Our target was a bacterial protein with a MarR-type helix-turn-helix domain, a fold widely used to bind DNA. The site was a largely helical surface, mixing hydrophobic and charged side chains with a few loop residues.

Here is the target: MILHDDAYNKIAELIFKLRQKCALKDAYFMKLFGISQSEYNCLVQFFEVNSMGVKDLAERLEITPGGVTRIITSLENKGYVERRISLDDRRNINVLLTSQGRKLVKKMRRAAIDIHREIFDQIDPSERETVAAAIQTLLNALDSWLQEQARVLEES

We began with this two-helix minibinder of 65 residues: DIYDKYDDYMKRYDQLKFIYQIRKEQKKSGIPVSISDEEYDALYDDLNDFIDKLNNEFFDLLLSQ

The two are predicted to dock like this:
């Protein structure tokens, strides 16, 4: 079955608006914790680990090491992280969560769960599983399409 | 309006990410980067300043009734 062009334009519009709404949700999240966008992006990297090197952070955040240093200074001033020079290589700086930083990250993870639960509370209970499954189906389709495009570019 | 500004932010974010990938490929290939570290950091800082101000504007609008 082939959908008309208007349907695909509508789908693209819906995806774009979803990104916009998620950015607004993230704005609420950042306000709740009193952190900036750059601080938020950095702290998310510590959800699964308590320490990370500056070079690894720069790569993950897609910024320069100088940009990381400024963010880390801000977070260090707030008491959430501290710097350690690597014993193996003095040019490597490791960024570690403090006790306050670990508590903050734990609260951020819990709040993310609570916010998404609250959003789904707006959905008819009988449709919640269907909505979640539809999102996963779209993500799988996007992953497959991206993999195919990478293959096509390599063969050209 | 405020929603148009969020659209602008998202487009600028995507463009900055693209610039980062170009710089990464230039460094990997041994080619001098077309945009310096200082220029890239300035673009990143401008974008973050833009979104931080936009988020504050959004919340001021929500709270002003």
């Amino acid at each position: 079955m082939i959908l008309h062009d208007d349907a695909y334009n509508k789908i693209a519009e819906l995806i774009f608006k979803l990104r916009q709404k998620c950015a607004l949700k993230d704005a609420y999240f950042m306000k709740l914790f009193g952190i900036s966008q750059s601080e938020y992006n950095c702290l998310v990297q510590f959800f699964e680990v308590n320490s990370m090197g500056v070079k690894d952070l720069a790569e993950r955040l897609e910024i320069t090491p100088g940009g990381v240093t400024r963010i880390i200074t801000s977070l260090e001033n707030k008491g959430y992280v501290e710097r350690r020079i690597s014993l193996d290589d003095r040019r490597n700086i490791n960024v570690l969560l403090t006790s306050q930083g670990r508590k903050l990250v734990k609260k951020m993870r819990r709040a993310a769960i609570d916010i998404h639960r609250e959003i789904f509370d707006q959905i008819d209970p009988s449709e919640r599983e269907t909505v979640a499954a539809a999102i996963q189906t779209l993500l799988n389709a996007l992953d497959s399409w991206l993999q195919e495009q990478a293959r096509v570019l390599e063969e050209s | 309006d405020i929603y148009d500004k969020y659209d602008d932010y998202m487009k600028r974010y995507d463009q900055l990410k693209f610039i980062y990938q170009i710089r990464k490929e230039q460094k990997k290939s041994g080619i001098p980067v077309s945009i310096s570290d200082e220029e890239y950091d300035a673009l990143y800082d401008d974008l973050n300043d833009f979104i931080d101000k936009l988020n504050n504007e959004f919340f001021d609008l929500l709270l002003s009734q």

All the structures are predictions, and every verdict on binding was computed from them, not measured. Each design was made from the running best and compared with it.

The first design had tryptophan in place of Asp14, on the binder's first helix, and was predicted to bind about as well as the start. A salt bridge to the target's Arg19 gave way to a glancing contact, so that bridge seemed dispensable. The start remained the running best.

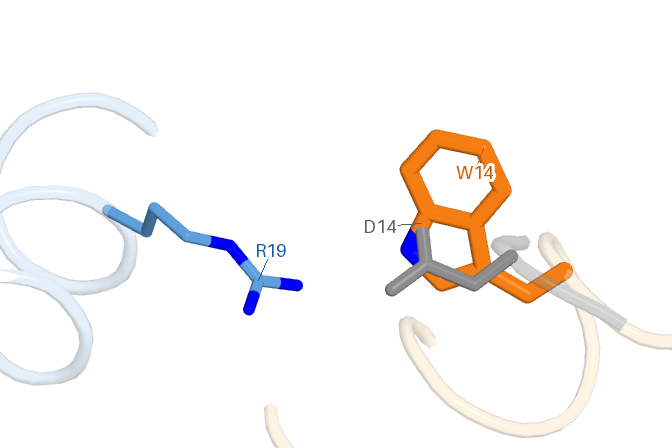
Tryptophan in place of Asp14 beside the target's Arg19, with the old side chain gray, the new one orange and target residues blue. The close-ups each come from a single predicted structure, whose polar contacts are dashed; some don't hold up in repeat predictions, and the text doesn't count them.

With glutamate in place of both Lys17 and Arg23, and leucine in place of Asp52, computed affinity fell sharply. No reliable pose emerged. Lys17 had rested against the target's Glu62, where another acid might be repelled, but Asp52 had also hydrogen-bonded to the backbone of the target's Gln37. Either change could have mattered, and we kept none of the three.

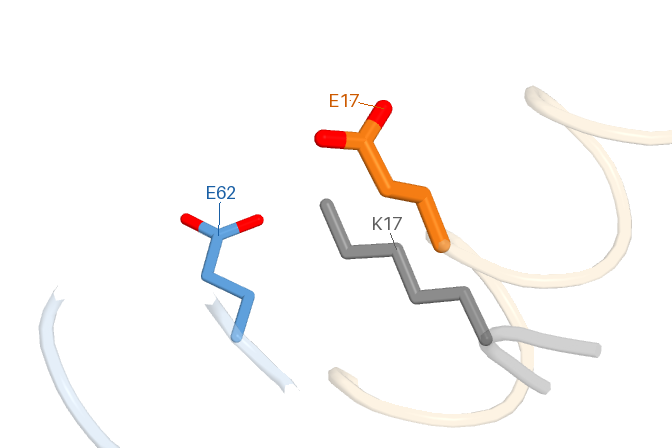
Glutamate in place of Lys17, with the target's Glu62.

The design with tryptophan in place of Tyr20, on the first helix, showed improved predicted binding. Tyrosine had lain against the target's Glu62 and Ile63, and tryptophan reached Thr64 as well. The larger ring probably covered more of that loop. This became the running best.

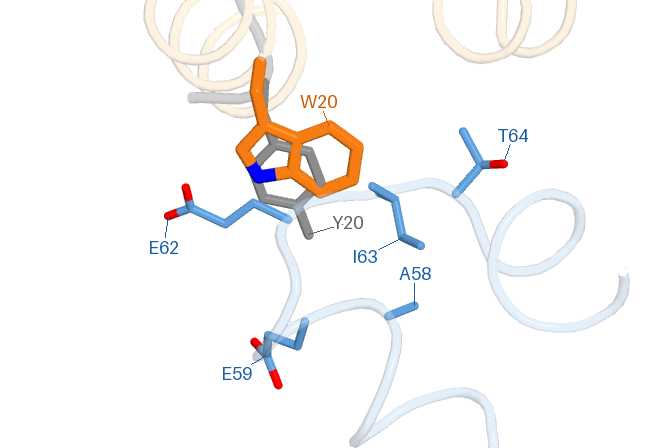
Tryptophan in place of Tyr20, with the target's Ala58, Glu59, Glu62, Ile63 and Thr64.

With leucine in place of Trp20, the binder was expected to bind far less avidly, and the change was dropped. It no longer had a convincing pose. Leucine is hydrophobic too, so the target's loop apparently needed the breadth of an aromatic ring.

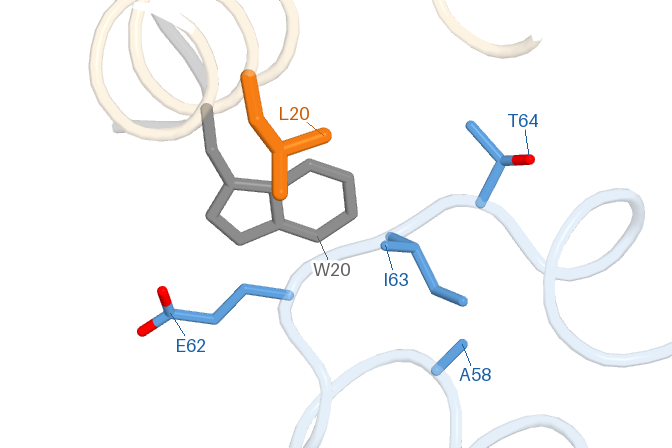
Leucine in place of Trp20, with the target's Ala58, Glu62, Ile63 and Thr64.

Under arginine in place of Lys11 and tyrosine in place of Phe59, modelled affinity hardly moved. Position 11 only grazed the target's Phe16 either way. On the second helix, Phe59 had touched the target's Ala27, Tyr28 and Lys31. Tyrosine kept only Lys31, which gained a hydrogen bond from the binder's Asn56, perhaps in compensation. The running best stayed.

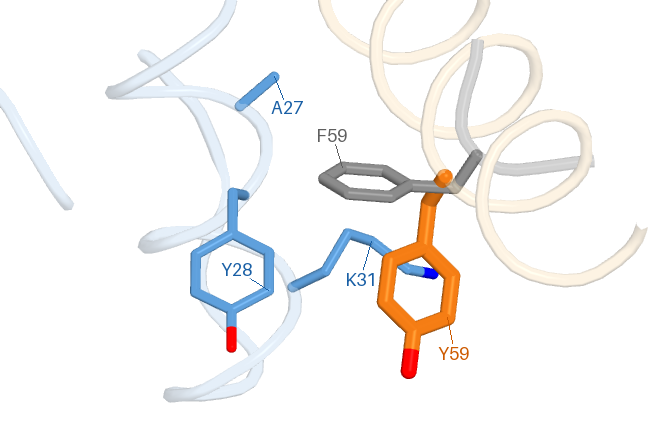
Tyrosine in place of Phe59, with the target's Ala27, Tyr28 and Lys31.

Methionine in place of Asp7 and glutamine in place of Tyr40 gave greatly reduced predicted binding. Methionine still met the target's Phe16 but lost the hydrogen bond to Gln20. On the second helix, Tyr40 had packed against the target's Ile63 and bonded to the backbone of Glu62, whereas glutamine touched only Thr64. Losing the ring was a plausible cause, though not an isolated one. Both changes were discarded.

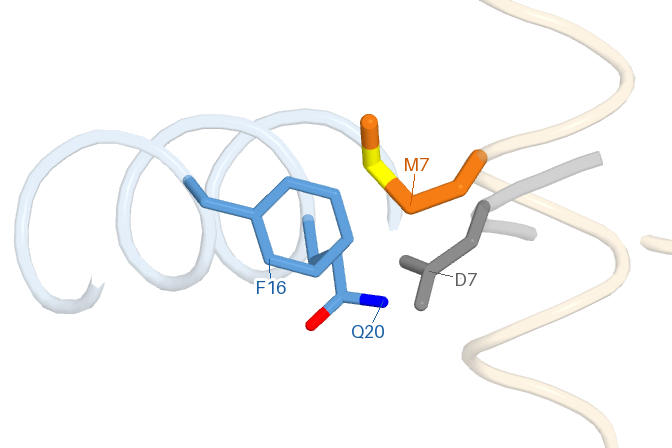
Methionine in place of Asp7, with the target's Phe16 and Gln20.

Next came threonine in place of Tyr9, glutamine in place of Met10 and lysine in place of Tyr40, a design expected to bind much less avidly. Its pose was uncertain. Tyr9 had been peripheral, but Met10 had lain against the target's Phe16, Arg19 and Gln20, and position 40 again lost its ring. Making both positions polar may have cost too much packing, and we moved on without these changes.

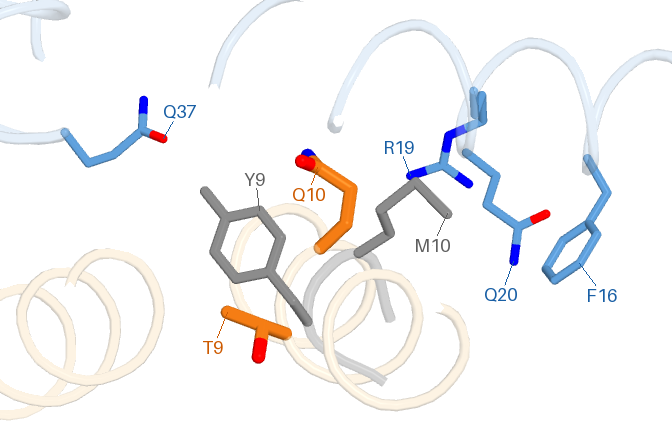
Glutamine in place of Met10 and threonine in place of Tyr9, with the target's Phe16, Arg19, Gln20 and Gln37.

Under tyrosine in place of Asp52 and glutamine in place of Phe59, computed affinity dropped steeply. Tyrosine gave up the aspartate's hold on the target's Ser36 and Gln37 backbone, while glutamine touched only Lys31. Tyrosine at 59 had shed the same contacts harmlessly, so the cause may have been position 52, the missing ring at 59, or both. Neither change stayed.

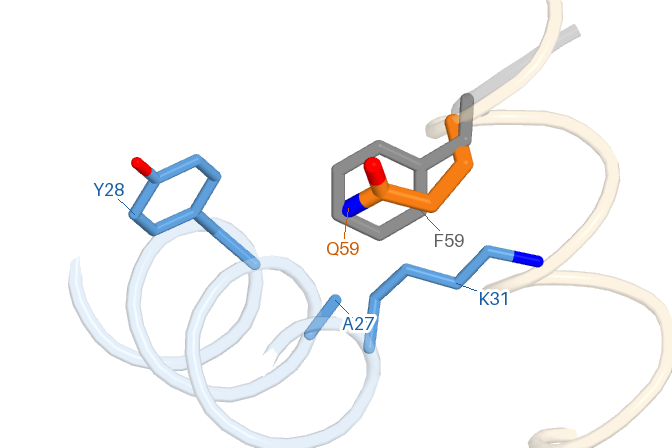
Glutamine in place of Phe59, with the target's Ala27, Tyr28 and Lys31.

Leucine in place of Phe58, on the second helix, left predicted binding essentially unchanged. Phenylalanine had met only the target's Leu24, and leucine added Ala23 and Ala27. However, the binder's Tyr3 and Tyr6 lost touch with Leu24, and its Asp7 lost a hydrogen bond, so gains and losses may have cancelled. The running best held.

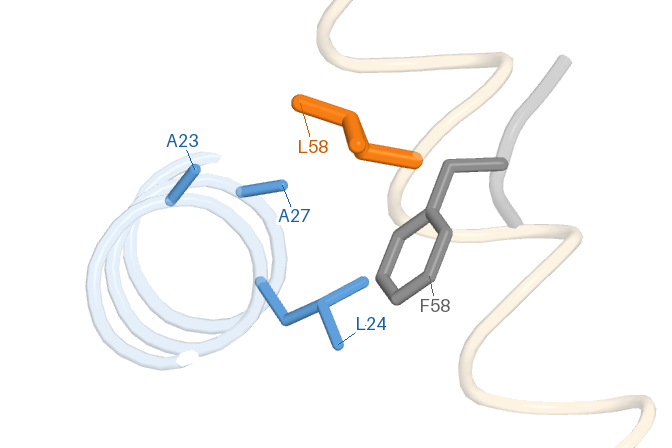
Leucine in place of Phe58, with the target's Ala23, Leu24 and Ala27.

A design with phenylalanine in place of Leu16, histidine in place of Gln21 and leucine in place of Phe58 was expected to bind more avidly. Position 16, previously without a steady partner, now packed against the target's Ile63. Histidine preserved the hydrogen bond to the target's Glu62, and the binder's Asp7 gained a salt bridge to Arg19. Since Leu58 alone had been neutral, the gain probably involved one or both of the other changes. All three entered the running best.

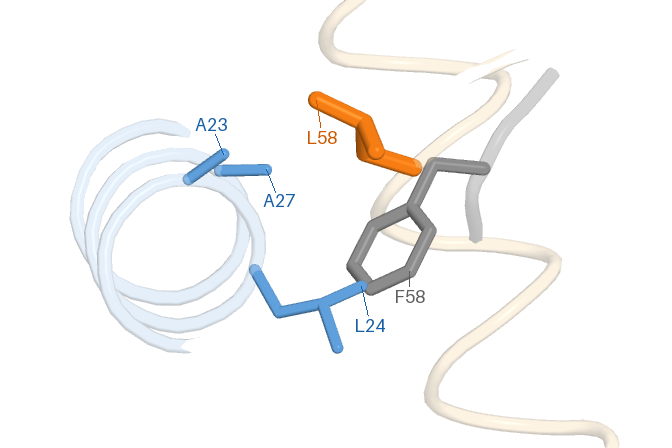
Leucine in place of Phe58 in the three-change design, with the target's Ala23, Leu24 and Ala27.

With asparagine in place of Lys24 and isoleucine in place of both Leu58 and Phe59, modelled affinity moved far downward. Position 24 lost its salt bridge to the target's Glu59, and the isoleucines lost the target's Ala23 and Tyr28. Isoleucine, branched near the backbone, may have fitted this helical surface poorly, but the effects could not be separated. We kept none.

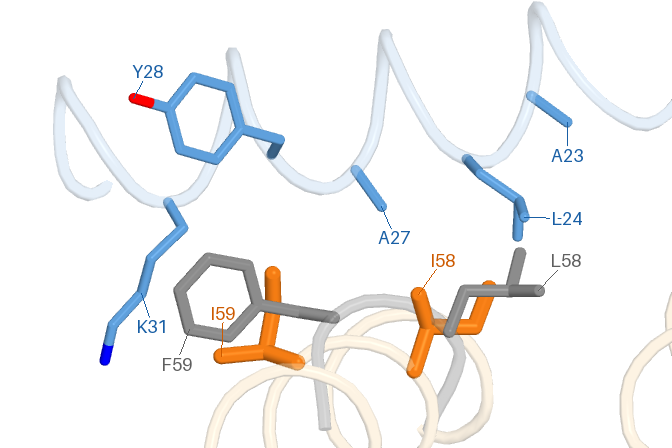
Isoleucine in place of Leu58 and Phe59, with the target's Ala23, Leu24, Ala27, Tyr28 and Lys31.

Phenylalanine in place of both Tyr3 and Tyr40 improved predicted binding. Phe3 added the target's Leu24 to its contact with Gln20. Phe40 stayed against the target's Ile63 and Thor64 but could not hydrogen-bond to the Glu62 backbone, while the binder's Trp20 gained a bond to the Ile63 backbone. The ring at 40 thus seemed to matter more than its hydroxyl. The pair shared the credit and became part of the running best.

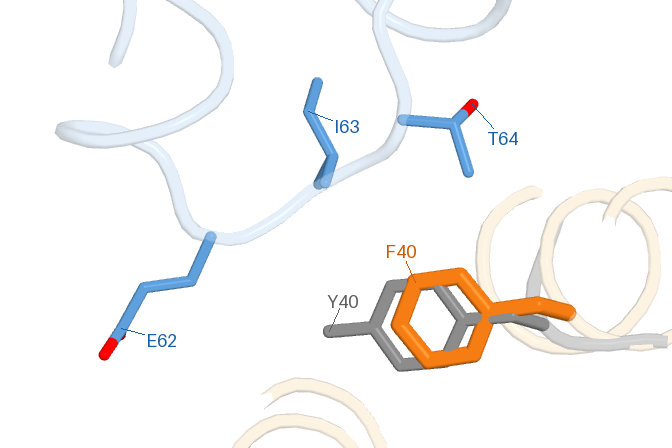
Phenylalanine in place of Tyr40, with the target's Glu62, Ile63 and Thr64.

With threonine in place of Gln15, tyrosine in place of Trp20 and glutamate in place of Lys53, the binder was expected to match the running best, which we retained. Positions 15 and 53 had no steady partners. Tyrosine held the target's Glu62 and Ile63 but lost Glu59 and the backbone bond, and the binder's Lys24 lost its salt bridge. The contacts did not explain why this cost so little.

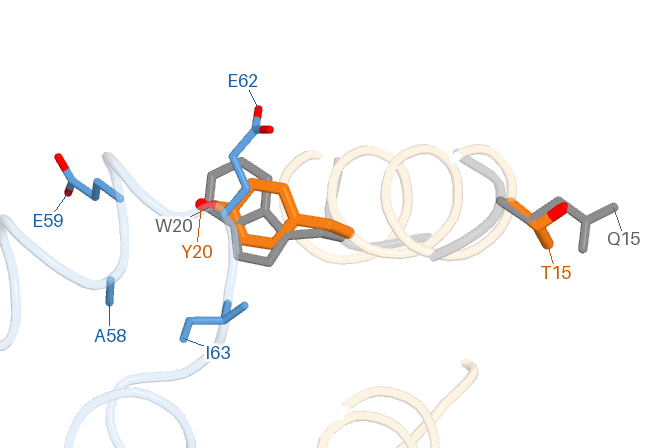
Tyrosine in place of Trp20 and threonine in place of Gln15, with the target's Ala58, Glu59, Glu62 and Ile63.

Under leucine in place of Met10, computed affinity stayed level. Methionine had by now lost its steady contacts, and leucine merely brushed the target's Arg19, so little seemed to be at stake. Methionine stayed.

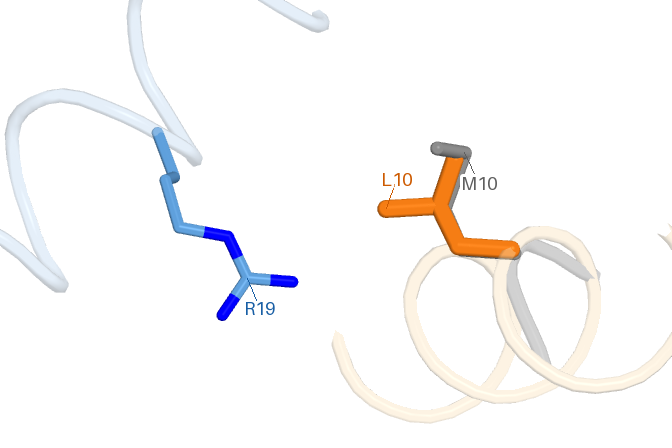
Leucine in place of Met10, with the target's Arg19.

Combining leucine in place of Met10 with tyrosine in place of Trp20 showed about the same predicted binding. Leucine found no steady partner, and tyrosine again held only the target's Glu62 and Ile63. Perhaps the binder's Phe16, also against Ile63, now made the larger ring less important. The running best was unchanged.

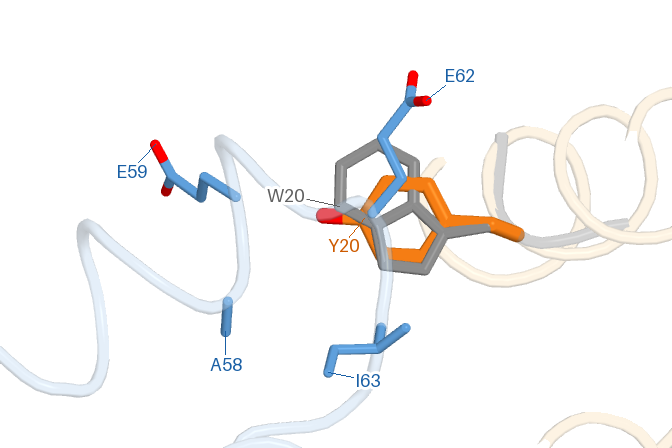
Tyrosine in place of Trp20, with the target's Ala58, Glu59, Glu62 and Ile63.

Glutamate in place of Lys53, on its own, was expected to bind much as the running best did. Neither side chain engaged the target, which probably explained why reversing the charge was tolerated. It was not carried forward.

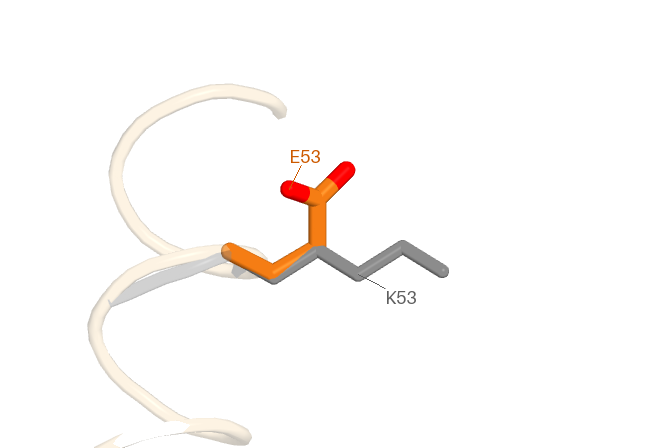
Glutamate in place of Lys53, with no target residue close enough to draw.

Under arginine in place of each of Lys24, Asn48 and Leu61, modelled affinity went down. Arg24 kept the salt bridge to the target's Glu59, and Arg61 still met Leu24. Arg48 packed against the target's Ser38 but brought positive charge close to Arg70. That repulsion may have contributed, as may the contacts lost between the binder's Phe40 and Asp52 and the target's Ile63 and Ser36. We set the design aside.

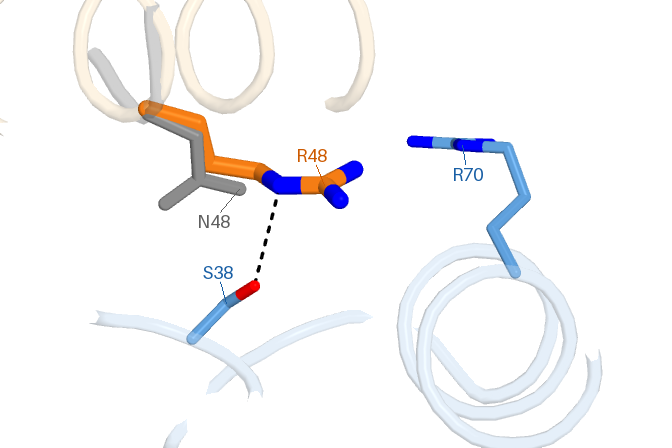
Arginine in place of Asn48, with the target's Ser38 and Arg70.

Proline in place of Val33 showed no real shift in predicted binding. The position lay in the loop between the binder's helices, with no lasting target contact before or after, and valine stayed.

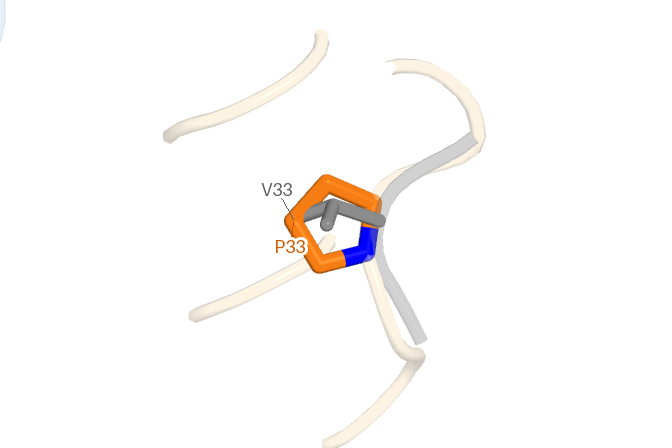
Proline in place of Val33, with no target residue near enough to show.

With isoleucine in place of Phe3, histidine in place of Asp41 and aspartate in place of Phe59, the binder was expected to bind far less avidly. No dependable pose was found. Asp41 had hydrogen-bonded to the target's Thr64 and formed a salt bridge with Arg70, while the two rings had covered Gln20, Leu24, Tyr28 and Lys31. Any of these changes might have been responsible, and none was kept.

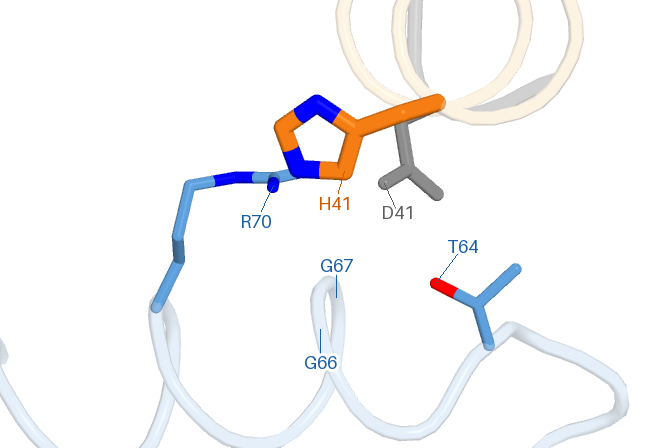
Histidine in place of Asp41, laid onto the earlier design's pose, with the target's Thr64, Gly66, Gly67 and Arg70.

The best design overall therefore carried Phe3, Phe16, Trp20, His21, Phe40 and Leu58. It had a confidently modelled interface and was predicted to bind far better than the start.

Here is its sequence: DIFDKYDDYMKRYDQFKFIWHIRKEQKKSGIPVSISDEEFDALYDDLNDFIDKLNNELFDLLLSQ

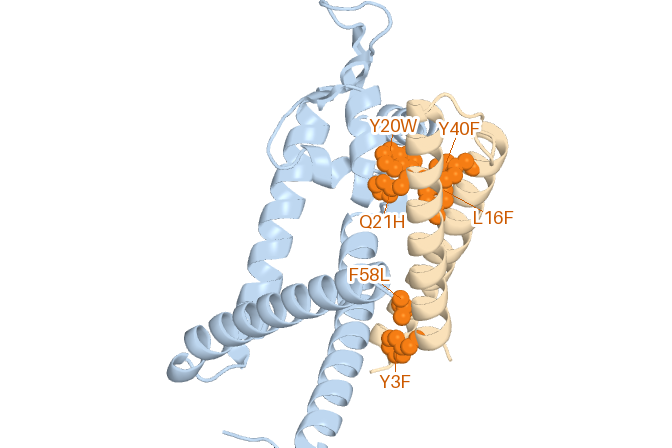
The final complex, with the target pale blue, the binder pale orange and side chains that differ from the start as orange spheres.

So what did this target want? The predictions favored aromatic rings around its Glu62, Ile63 and Thr64, supplied by binder positions 16, 20, 40 and 44. The clearest case was position 20, where tryptophan helped early, tyrosine sufficed later, and leucine was very costly. They also favored hydrophobic cover along the target's helix from Ala23 to Lys31, with phenylalanine at binder position 3, leucine or phenylalanine at 58, and a ring at 59.

Around those patches, the favored designs set Asp41 and Asp45 against the target's Arg70, Lys17 and His21 beside its Glu62, and Asp52 against its Gln37 backbone, though none of these was tested alone. The predictions argued against polar, nonaromatic side chains at binder positions 40 and 59, and against like charges near the target's Glu62 or Arg70, with the caution that those changes always came alongside others.